Mutations in an antibody Fv designed against a SPOR domain-containing protein

The target was a SPOR domain-containing protein from Bacillota.

Target sequence: MWTAIYMVEGAEAAKELGEKLKAEGFLVKVKPFAKEGDNIVYKILVPEFEADDAQTVLIDLGLGY

Starting design: VH: QVQLVQSGAEVKKPGASVKVSCKAFGYFFIYDDIHWVRQAPGQGLEWVGWIDPLDGDTNYAQKFQGRVTMTRDTSISTAYMELSRLRSDDTAVYYCARNNDFFSRFDIWGQGTMVTVSS VL: DIQMTQSPSSVSASVGDRVTIACRASESISNKLNWYQQRPGKAPQLLIYAASNLQSGVPSRFSGSGSGTDFTLTINSLQPEDFATYYCQQVYRDPFTFGGGTKLEIK

Backbone model:
């Protein structure tokens, strides 16, 4: 089951984070979530069974919630 | 306001196919996966699979692989589940549910579609 | 597949009672467990997600706890409208299996 672990404003930033997580070995989806003015906020999704490990990687990158 | 509305009850013979529809209202259909769950009379809940309406990607429980096809029509915010080569033990209520992917959960369910398979 | 075992399969209780329902996973699922209520003739409704989080609009008499393999749903001060069947579901790994259900009957 796909679950959202992070939100990113802007398509390029979302793509870059998605590629970083893929490089760490995660399956990743990037989907739109909301529009804030002219910017689109994206969800970064991983499978639930990888979500805890992916959260740890986000924290190590200084992006943790 | 947010709801999923399913097609009406179906009666089928063994060997036939059935296609159940699930129309979304009150949210952006392409943002959240649609899951299908069935419940045989007097029995528990059984997960069938999901579709991502954004790109049409699917995942099916192995037990249904080769007999189930999930599709969608984004122009009318509708998901479909088709089950082929029906058997009497496919008699169940079939539910669609929206997965909220902020802590994966089925927060909105359709009303259910009774599918009866009998000789 | 991850098997989900619920107990008891049925329980009778009175209005005002505290009821606890157990759910066990055959392997660790972290906190990736949801609870649903199904009233007779109705679709299931989400109560609890991520083991302990109360879904919006659900009365505070419902609570969930646990992690790993052992989980509980607790209903404090049972109300007449709580007559239903309760299901746990693991959302960790496909197939996303449900427990067998617990039928709660009000005396």
């Amino acid at each position: 089951m796909w679950t959202a672990i992070y939100m990113v404003e802007g398509a390029e930033a979302a793509k870059e984070l998605g590629e970083k997580l893929k490089a760490e070995g995660f399956l990743v989806k990037v989907k739109p979530f909301a529009k804030e003015g002219d910017n689109i906020v994206y969800k970064i999704l991983v499978p639930e069974f990888e979500a805890d490990d992916a959260q740890t990687v986000l924290i190590d990158l200084g992006l943790g919630y | 306001q947010v709801q999923l509305v399913q097609s009406g009850a179906e009666v089928k013979k063994p060997g036939a196919s059935v296609k159940v529809s699930c129309k979304a209202f009150g949210y952006f259909f392409i943002y959240d996966d649609i899951h299908w769950v069935r419940q045989a009379p007097g029995q528990g809940l059984e997960w069938v699979g999901w579709i991502d309406p954004l790109d049409g990607d699917t995942n099916y429980a192995q037990k249904f692989q080769g007999r189930v096809t999930m599709t969608r029509d984004t122009s009318i915010s509708t998901a479909y589940m088709e089950l082929s080569r029906l058997r009497s033990d496919d008699t169940a209520v079939y539910y669609c549910a929206r997965n909220n992917d902020f802590f994966s959960r089925f927060d909105i369910w359709g009303q259910g579609t009774m599918v009866t398979v009998s000789s | 597949d991850i098997q989900m075992t619920q107990s008891p399969s049925s329980v009778s209780a009175s209005v005002g009672d505290r009821v606890t329902i157990a759910c066990r996973a055959s392997e660790s699922i972290s906190n990736k467990l949801n609870w649903y209520q199904q009233r007779p003739g109705k679709a299931p409704q989400l109560l609890i997600y991520a083991a302990s989080n109360l879904q919006s609009g659900v009365p505070s008499r419902f609570s969930g706890s646990g992690s790993g393999t052992d989980f509980t749903l607790t209903i404090n001060s049972l109300q007449p409208e709580d007559f239903a069947t309760y299901y746990c579901q693991q959302v960790y790994r496909d197939p996303f299996t449900f427990g067998g259900g617990t039928k709660l009957e009000i005396k």

Every structure and every effect on binding described here was predicted by computation, not measured.

1. Tryptophan in place of HC Phe106 was expected to weaken binding (HC and LC mark the binder's heavy and light chains, each numbered sequentially). Both aromatic side chains at this CDR-H3 position rested against target Met1. The losses came nearby, where HC Asp101 no longer packed against target Lys43, nor HC Ser104 against target Glu48. The larger ring may have crowded its own loop.

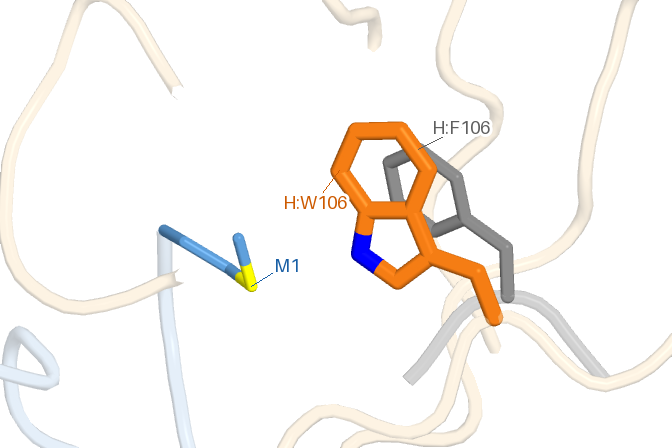
Tryptophan in place of HC Phe106 beside target Met1, with the old side chain gray, the new one orange and the target residue blue. Each close-up shows one of several predicted models, with close polar atoms joined by dashes; some don't hold up in repeat predictions, and the text doesn't count them.

2. With tryptophan in place of HC His35, predicted binding was severely impaired. The histidine, in CDR-H1, had been among the side chains surrounding target Met1. The mutant could not be placed reliably on the target, so its contacts were unknown, but a plausible inference was that the space beside the methionine could not take an indole ring.

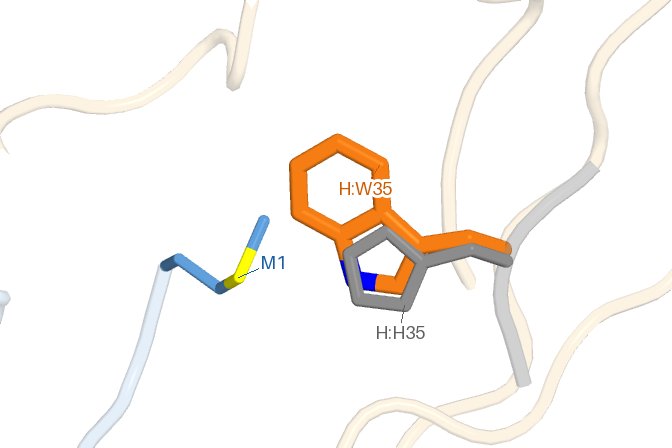
Tryptophan in place of HC His35, overlaid on the earlier design's pose, with target Met1.

3. The binder was altered by leucine in place of HC Phe102, and its modelled grip loosened greatly. From CDR-H3, the phenylalanine had lain across Ala4, Met7, Phe33 and Lys43 on the target's strands. No dependable arrangement of the complex emerged with leucine. Since leucine is also hydrophobic, this patch seemed to need something more, perhaps the reach and flat face of the ring.

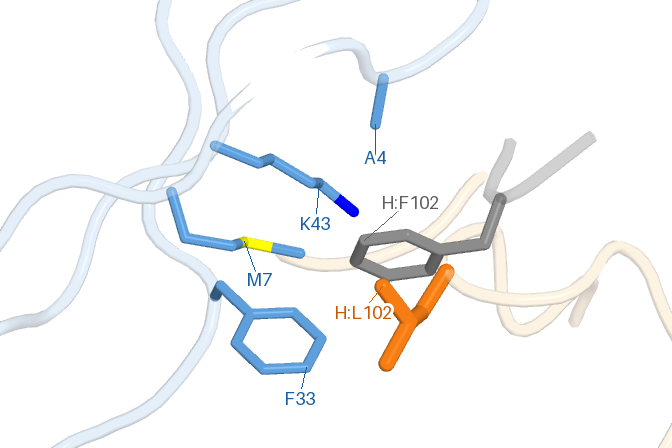
Leucine in place of HC Phe102, with target Ala4, Met7, Phe33 and Lys43.

4. Judged against the best design so far, still the starting one, the mutant with isoleucine in place of HC His35 had a predicted hold neither firmer nor looser. Isoleucine kept the contact with target Met1. HC Trp50 now reached that methionine too, while LC Val91 and HC Ser104 lost it, and the serine also stopped packing against target Glu48. Position 35 thus appeared to tolerate a change of chemistry, provided the side chain stayed moderate in size.

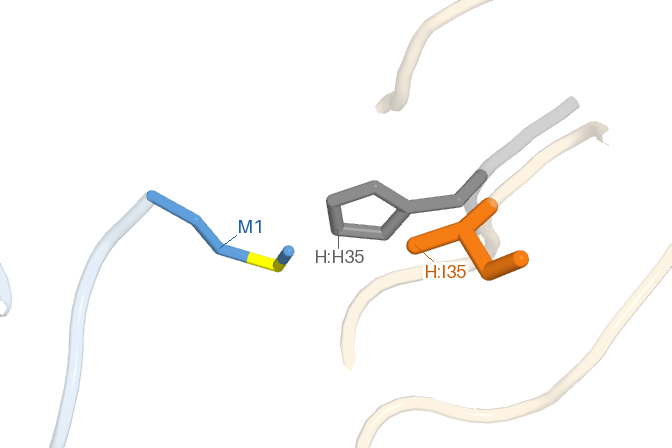
Isoleucine in place of HC His35, with target Met1.

5. Tryptophan in place of LC Tyr92 was predicted to weaken binding. The tyrosine, in CDR-L3, had leaned on Phe49 in a target helix and shared a main-chain hydrogen bond with it. Tryptophan retained the packing but not the bond. The hydrogen bond from LC Ser30 to target Asp52 also went, as did the packing of HC Asn99 on target Met1 and of HC Ser104 on target Glu48. Making room for the larger ring probably shifted the fit.

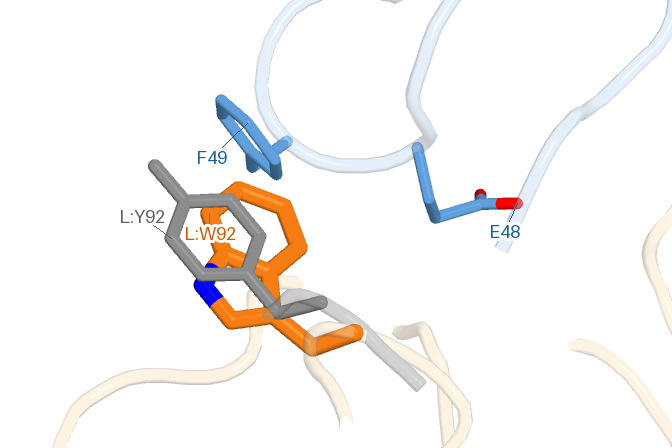
Tryptophan in place of LC Tyr92, with target Glu48 and Phe49.

6. With glutamine in place of HC Asn99, computed binding improved. This CDR-H3 residue stayed against target Met1 and gained a hydrogen bond to the backbone of target Trp2, while HC Ser104 formed one to target Thr3. Glutamine carries the same amide as asparagine on a chain one methylene longer, which presumably brought the target backbone within reach. The mutation was carried forward.

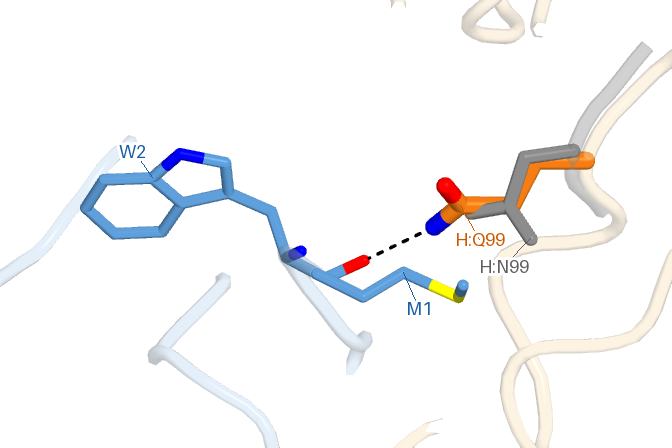
Glutamine in place of HC Asn99, with target Met1 and Trp2.

7. The binder next received glutamate in place of HC Asp101, and its predicted grip stayed much as it was. The CDR-H3 aspartate had used its backbone to hydrogen-bond to target Thr3 and Ala4, formed a salt bridge with target Lys43 and touched target Leu45. Glutamate kept the main-chain bond to Ala4 and merely packed against Lys43. The contacts did not explain why these losses cost so little. Aspartate was retained.

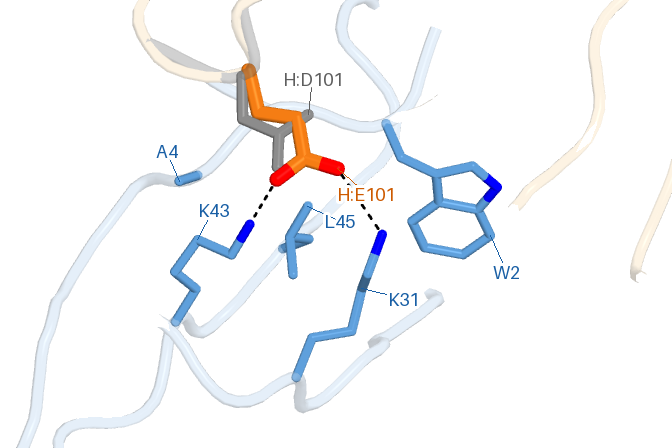
Glutamate in place of HC Asp101, with target Trp2, Ala4, Lys31, Lys43 and Leu45.

8. Compared with the best design so far, the mutant with leucine in place of HC Phe106 had a firmer modelled hold. Leucine met target Met1 as phenylalanine had, and no other contact changed to account for the gain. Together with the tryptophan result, this suggested that a smaller hydrophobic side chain sat more comfortably here. The leucine was kept alongside HC Gln99.

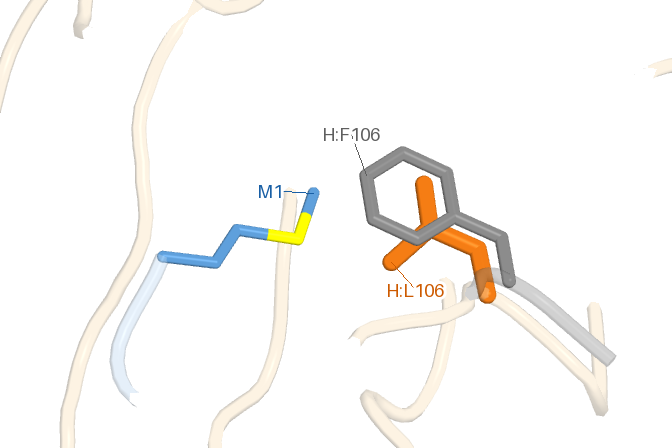
Leucine in place of HC Phe106, with target Met1.

9. Threonine in place of HC Ser104 was expected to weaken binding sharply. The serine, in CDR-H3, had nestled against target Met1 and Glu48 and hydrogen-bonded to target Thr3 and Glu48. The mutant's position on the target was too uncertain to interpret. Threonine preserves the hydroxyl but adds a methyl branch next to the backbone, so the likeliest difficulty was a lack of room.

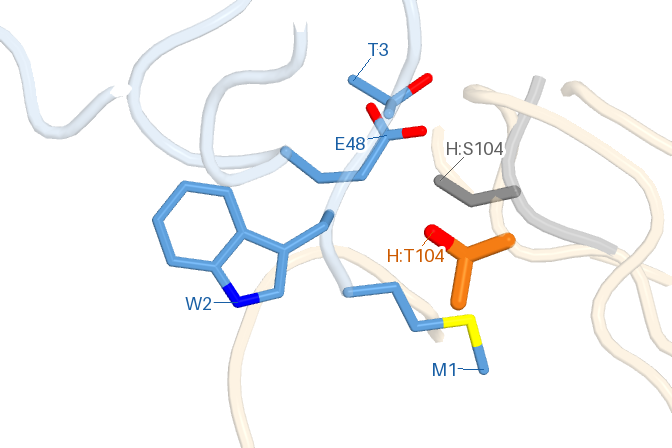
Threonine in place of HC Ser104, overlaid on the earlier design's pose, with target Met1, Trp2, Thr3 and Glu48.

10. With alanine in place of LC Phe96, predicted binding improved. The CDR-L3 ring had pressed against target Met1, which alanine only grazed. HC Leu106 lost its packing on that methionine, and HC Ser104 its packing on target Glu48. In exchange, LC Asp94 hydrogen-bonded to the target backbone at Met1, and HC Ser104 did so at Trp2. Removing the ring may have let the start of the target chain settle nearer these polar partners. The alanine joined HC Gln99 and HC Leu106 in the best design so far.

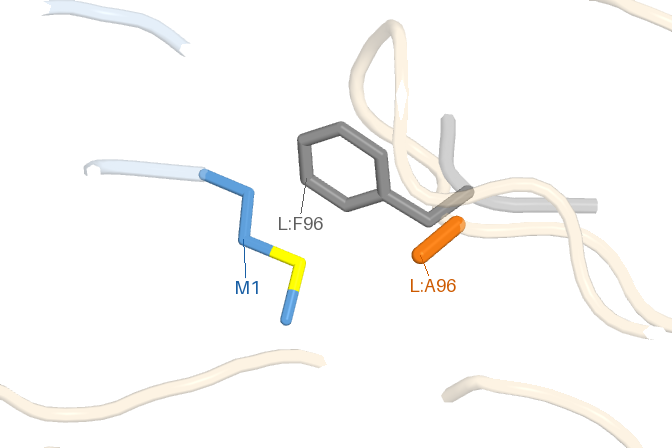
Alanine in place of LC Phe96, with target Met1.

11. The binder was altered by glutamate in place of LC Arg93, and its computed grip became far looser. The CDR-L3 arginine had lain against target Phe49, whereas glutamate found no lasting partner on the target. Farther away, HC Asp57 lost its salt bridge to target Lys29, HC Gln99 its packing on target Met1, and HC Phe102 its packing on target Phe33. A negative charge may have been unwelcome near the target helix bearing Glu48 and Asp52, although the lost arginine packing could also have mattered.

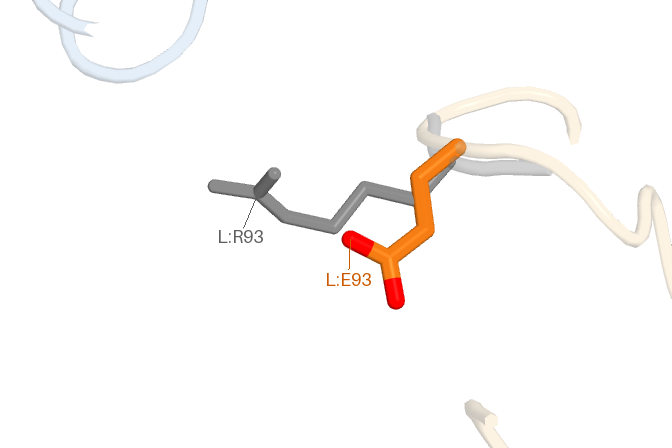
Glutamate in place of LC Arg93, with the earlier binder overlaid on the new pose and no target residue near enough to be drawn.

12. Against the best design so far, the mutant with proline in place of HC Ser104 had a looser predicted hold. Proline fitted against target Met1, Thr3 and Glu48, but made none of the serine's hydrogen bonds to target Trp2, Thr3 and Glu48. It has neither a hydroxyl nor a backbone NH to donate, and packing alone apparently could not replace those bonds.

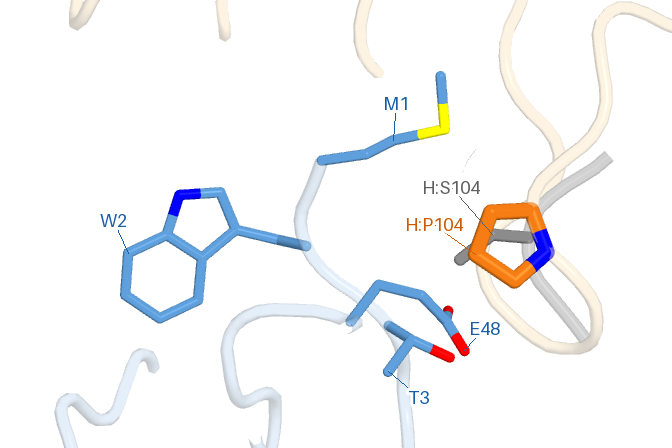
Proline in place of HC Ser104, with target Met1, Trp2, Thr3 and Glu48.

13. Arginine in place of HC Ser104 was predicted to weaken binding greatly. Arginine touched target Met1 but lost the serine's hydrogen bonds and formed no salt bridge with target Glu48. HC His35, HC Gln99 and LC Val91 all ceased to pack against the methionine. As with threonine, the result pointed to a confined site, where added bulk outweighed any benefit of a complementary charge.

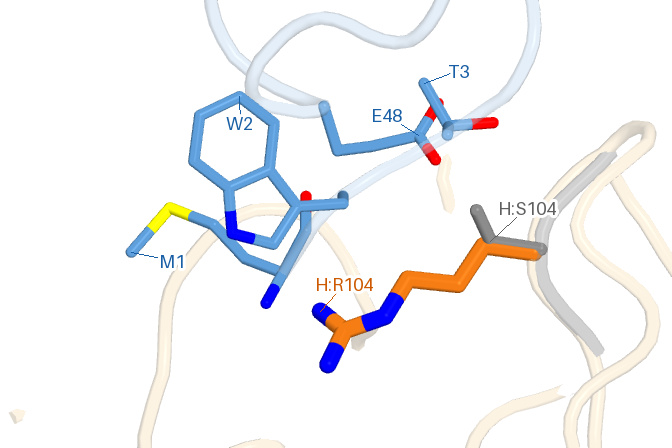
Arginine in place of HC Ser104, with target Met1, Trp2, Thr3 and Glu48.

14. With leucine in place of HC Asp33, modelled binding was heavily impaired. The CDR-H1 aspartate had formed a salt bridge with target Lys31, while leucine only brushed target Met1, Trp2 and Lys31. HC Ser104 also lost its packing on Met1 and its bond to the Trp2 backbone. A new salt bridge from HC Asp55 to target Lys29 and packing of HC Trp50 on Met1 did not compensate. The lysine at target position 31 seemed to need an acidic partner here.

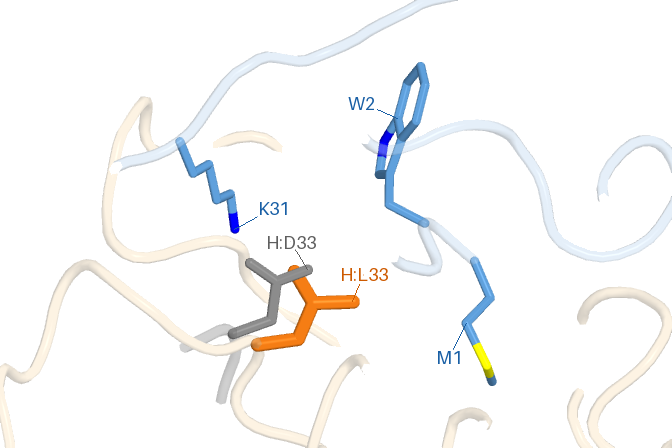
Leucine in place of HC Asp33, with target Met1, Trp2 and Lys31.

15. The binder was given phenylalanine in place of LC Tyr92, and its predicted grip remained about the same. Unlike tryptophan, phenylalanine preserved both the packing and the main-chain hydrogen bond with target Phe49, although HC Ser104 lost its bond to the backbone of target Trp2. Ring size appeared to matter more than the hydroxyl. Tyrosine was retained.

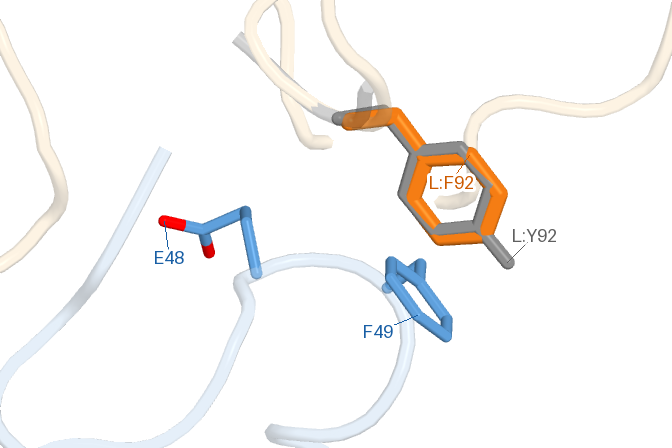
Phenylalanine in place of LC Tyr92, with target Glu48 and Phe49.

The best design overall was mutant 10, which combined HC Gln99, HC Leu106 and LC Ala96. It was predicted to bind far better than the starting design, and its interface was modelled with confidence.

Final design: VH: QVQLVQSGAEVKKPGASVKVSCKAFGYFFIYDDIHWVRQAPGQGLEWVGWIDPLDGDTNYAQKFQGRVTMTRDTSISTAYMELSRLRSDDTAVYYCARQNDFFSRLDIWGQGTMVTVSS VL: DIQMTQSPSSVSASVGDRVTIACRASESISNKLNWYQQRPGKAPQLLIYAASNLQSGVPSRFSGSGSGTDFTLTINSLQPEDFATYYCQQVYRDPATFGGGTKLEIK

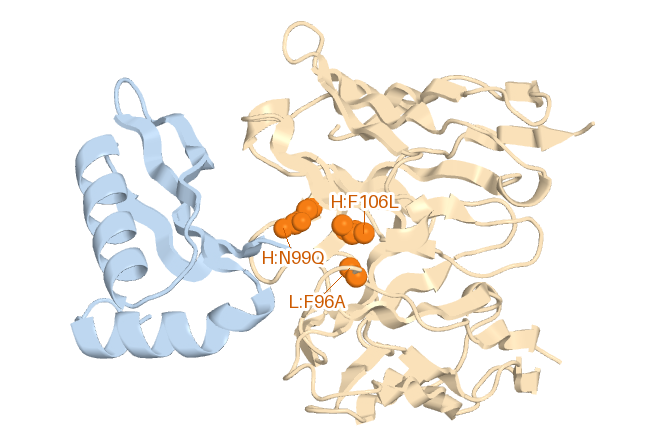
The whole final complex, with the target pale blue, the binder pale orange and the side chains that differ from the start as orange spheres.

The predictions favored a binder that left room around target Met1 and hydrogen-bonded to the first residues of the target chain. That meant glutamine at HC 99 for reach, serine at HC 104 as a small hydrogen-bonding partner, and leucine at HC 106 and alanine at LC 96 instead of phenylalanines. Histidine or isoleucine served at HC 35. Aromatic rings belonged elsewhere: phenylalanine at HC 102 across the target's strands, and tyrosine or phenylalanine at LC 92 against target Phe49.

The favored charges mirrored those of the target. HC Asp33 faced target Lys31, either aspartate or glutamate suited HC 101 near target Lys43, and arginine was preferred at LC 93 beside the acidic helix. HC Asp32, HC Asp52, HC Asp57 and LC Lys32 supplied further salt bridges, though none was tested by mutation. The predictions argued against tryptophan at HC 35, HC 106 or LC 92, leucine at HC 33 or HC 102, glutamate at LC 93, and every replacement tried for HC Ser104.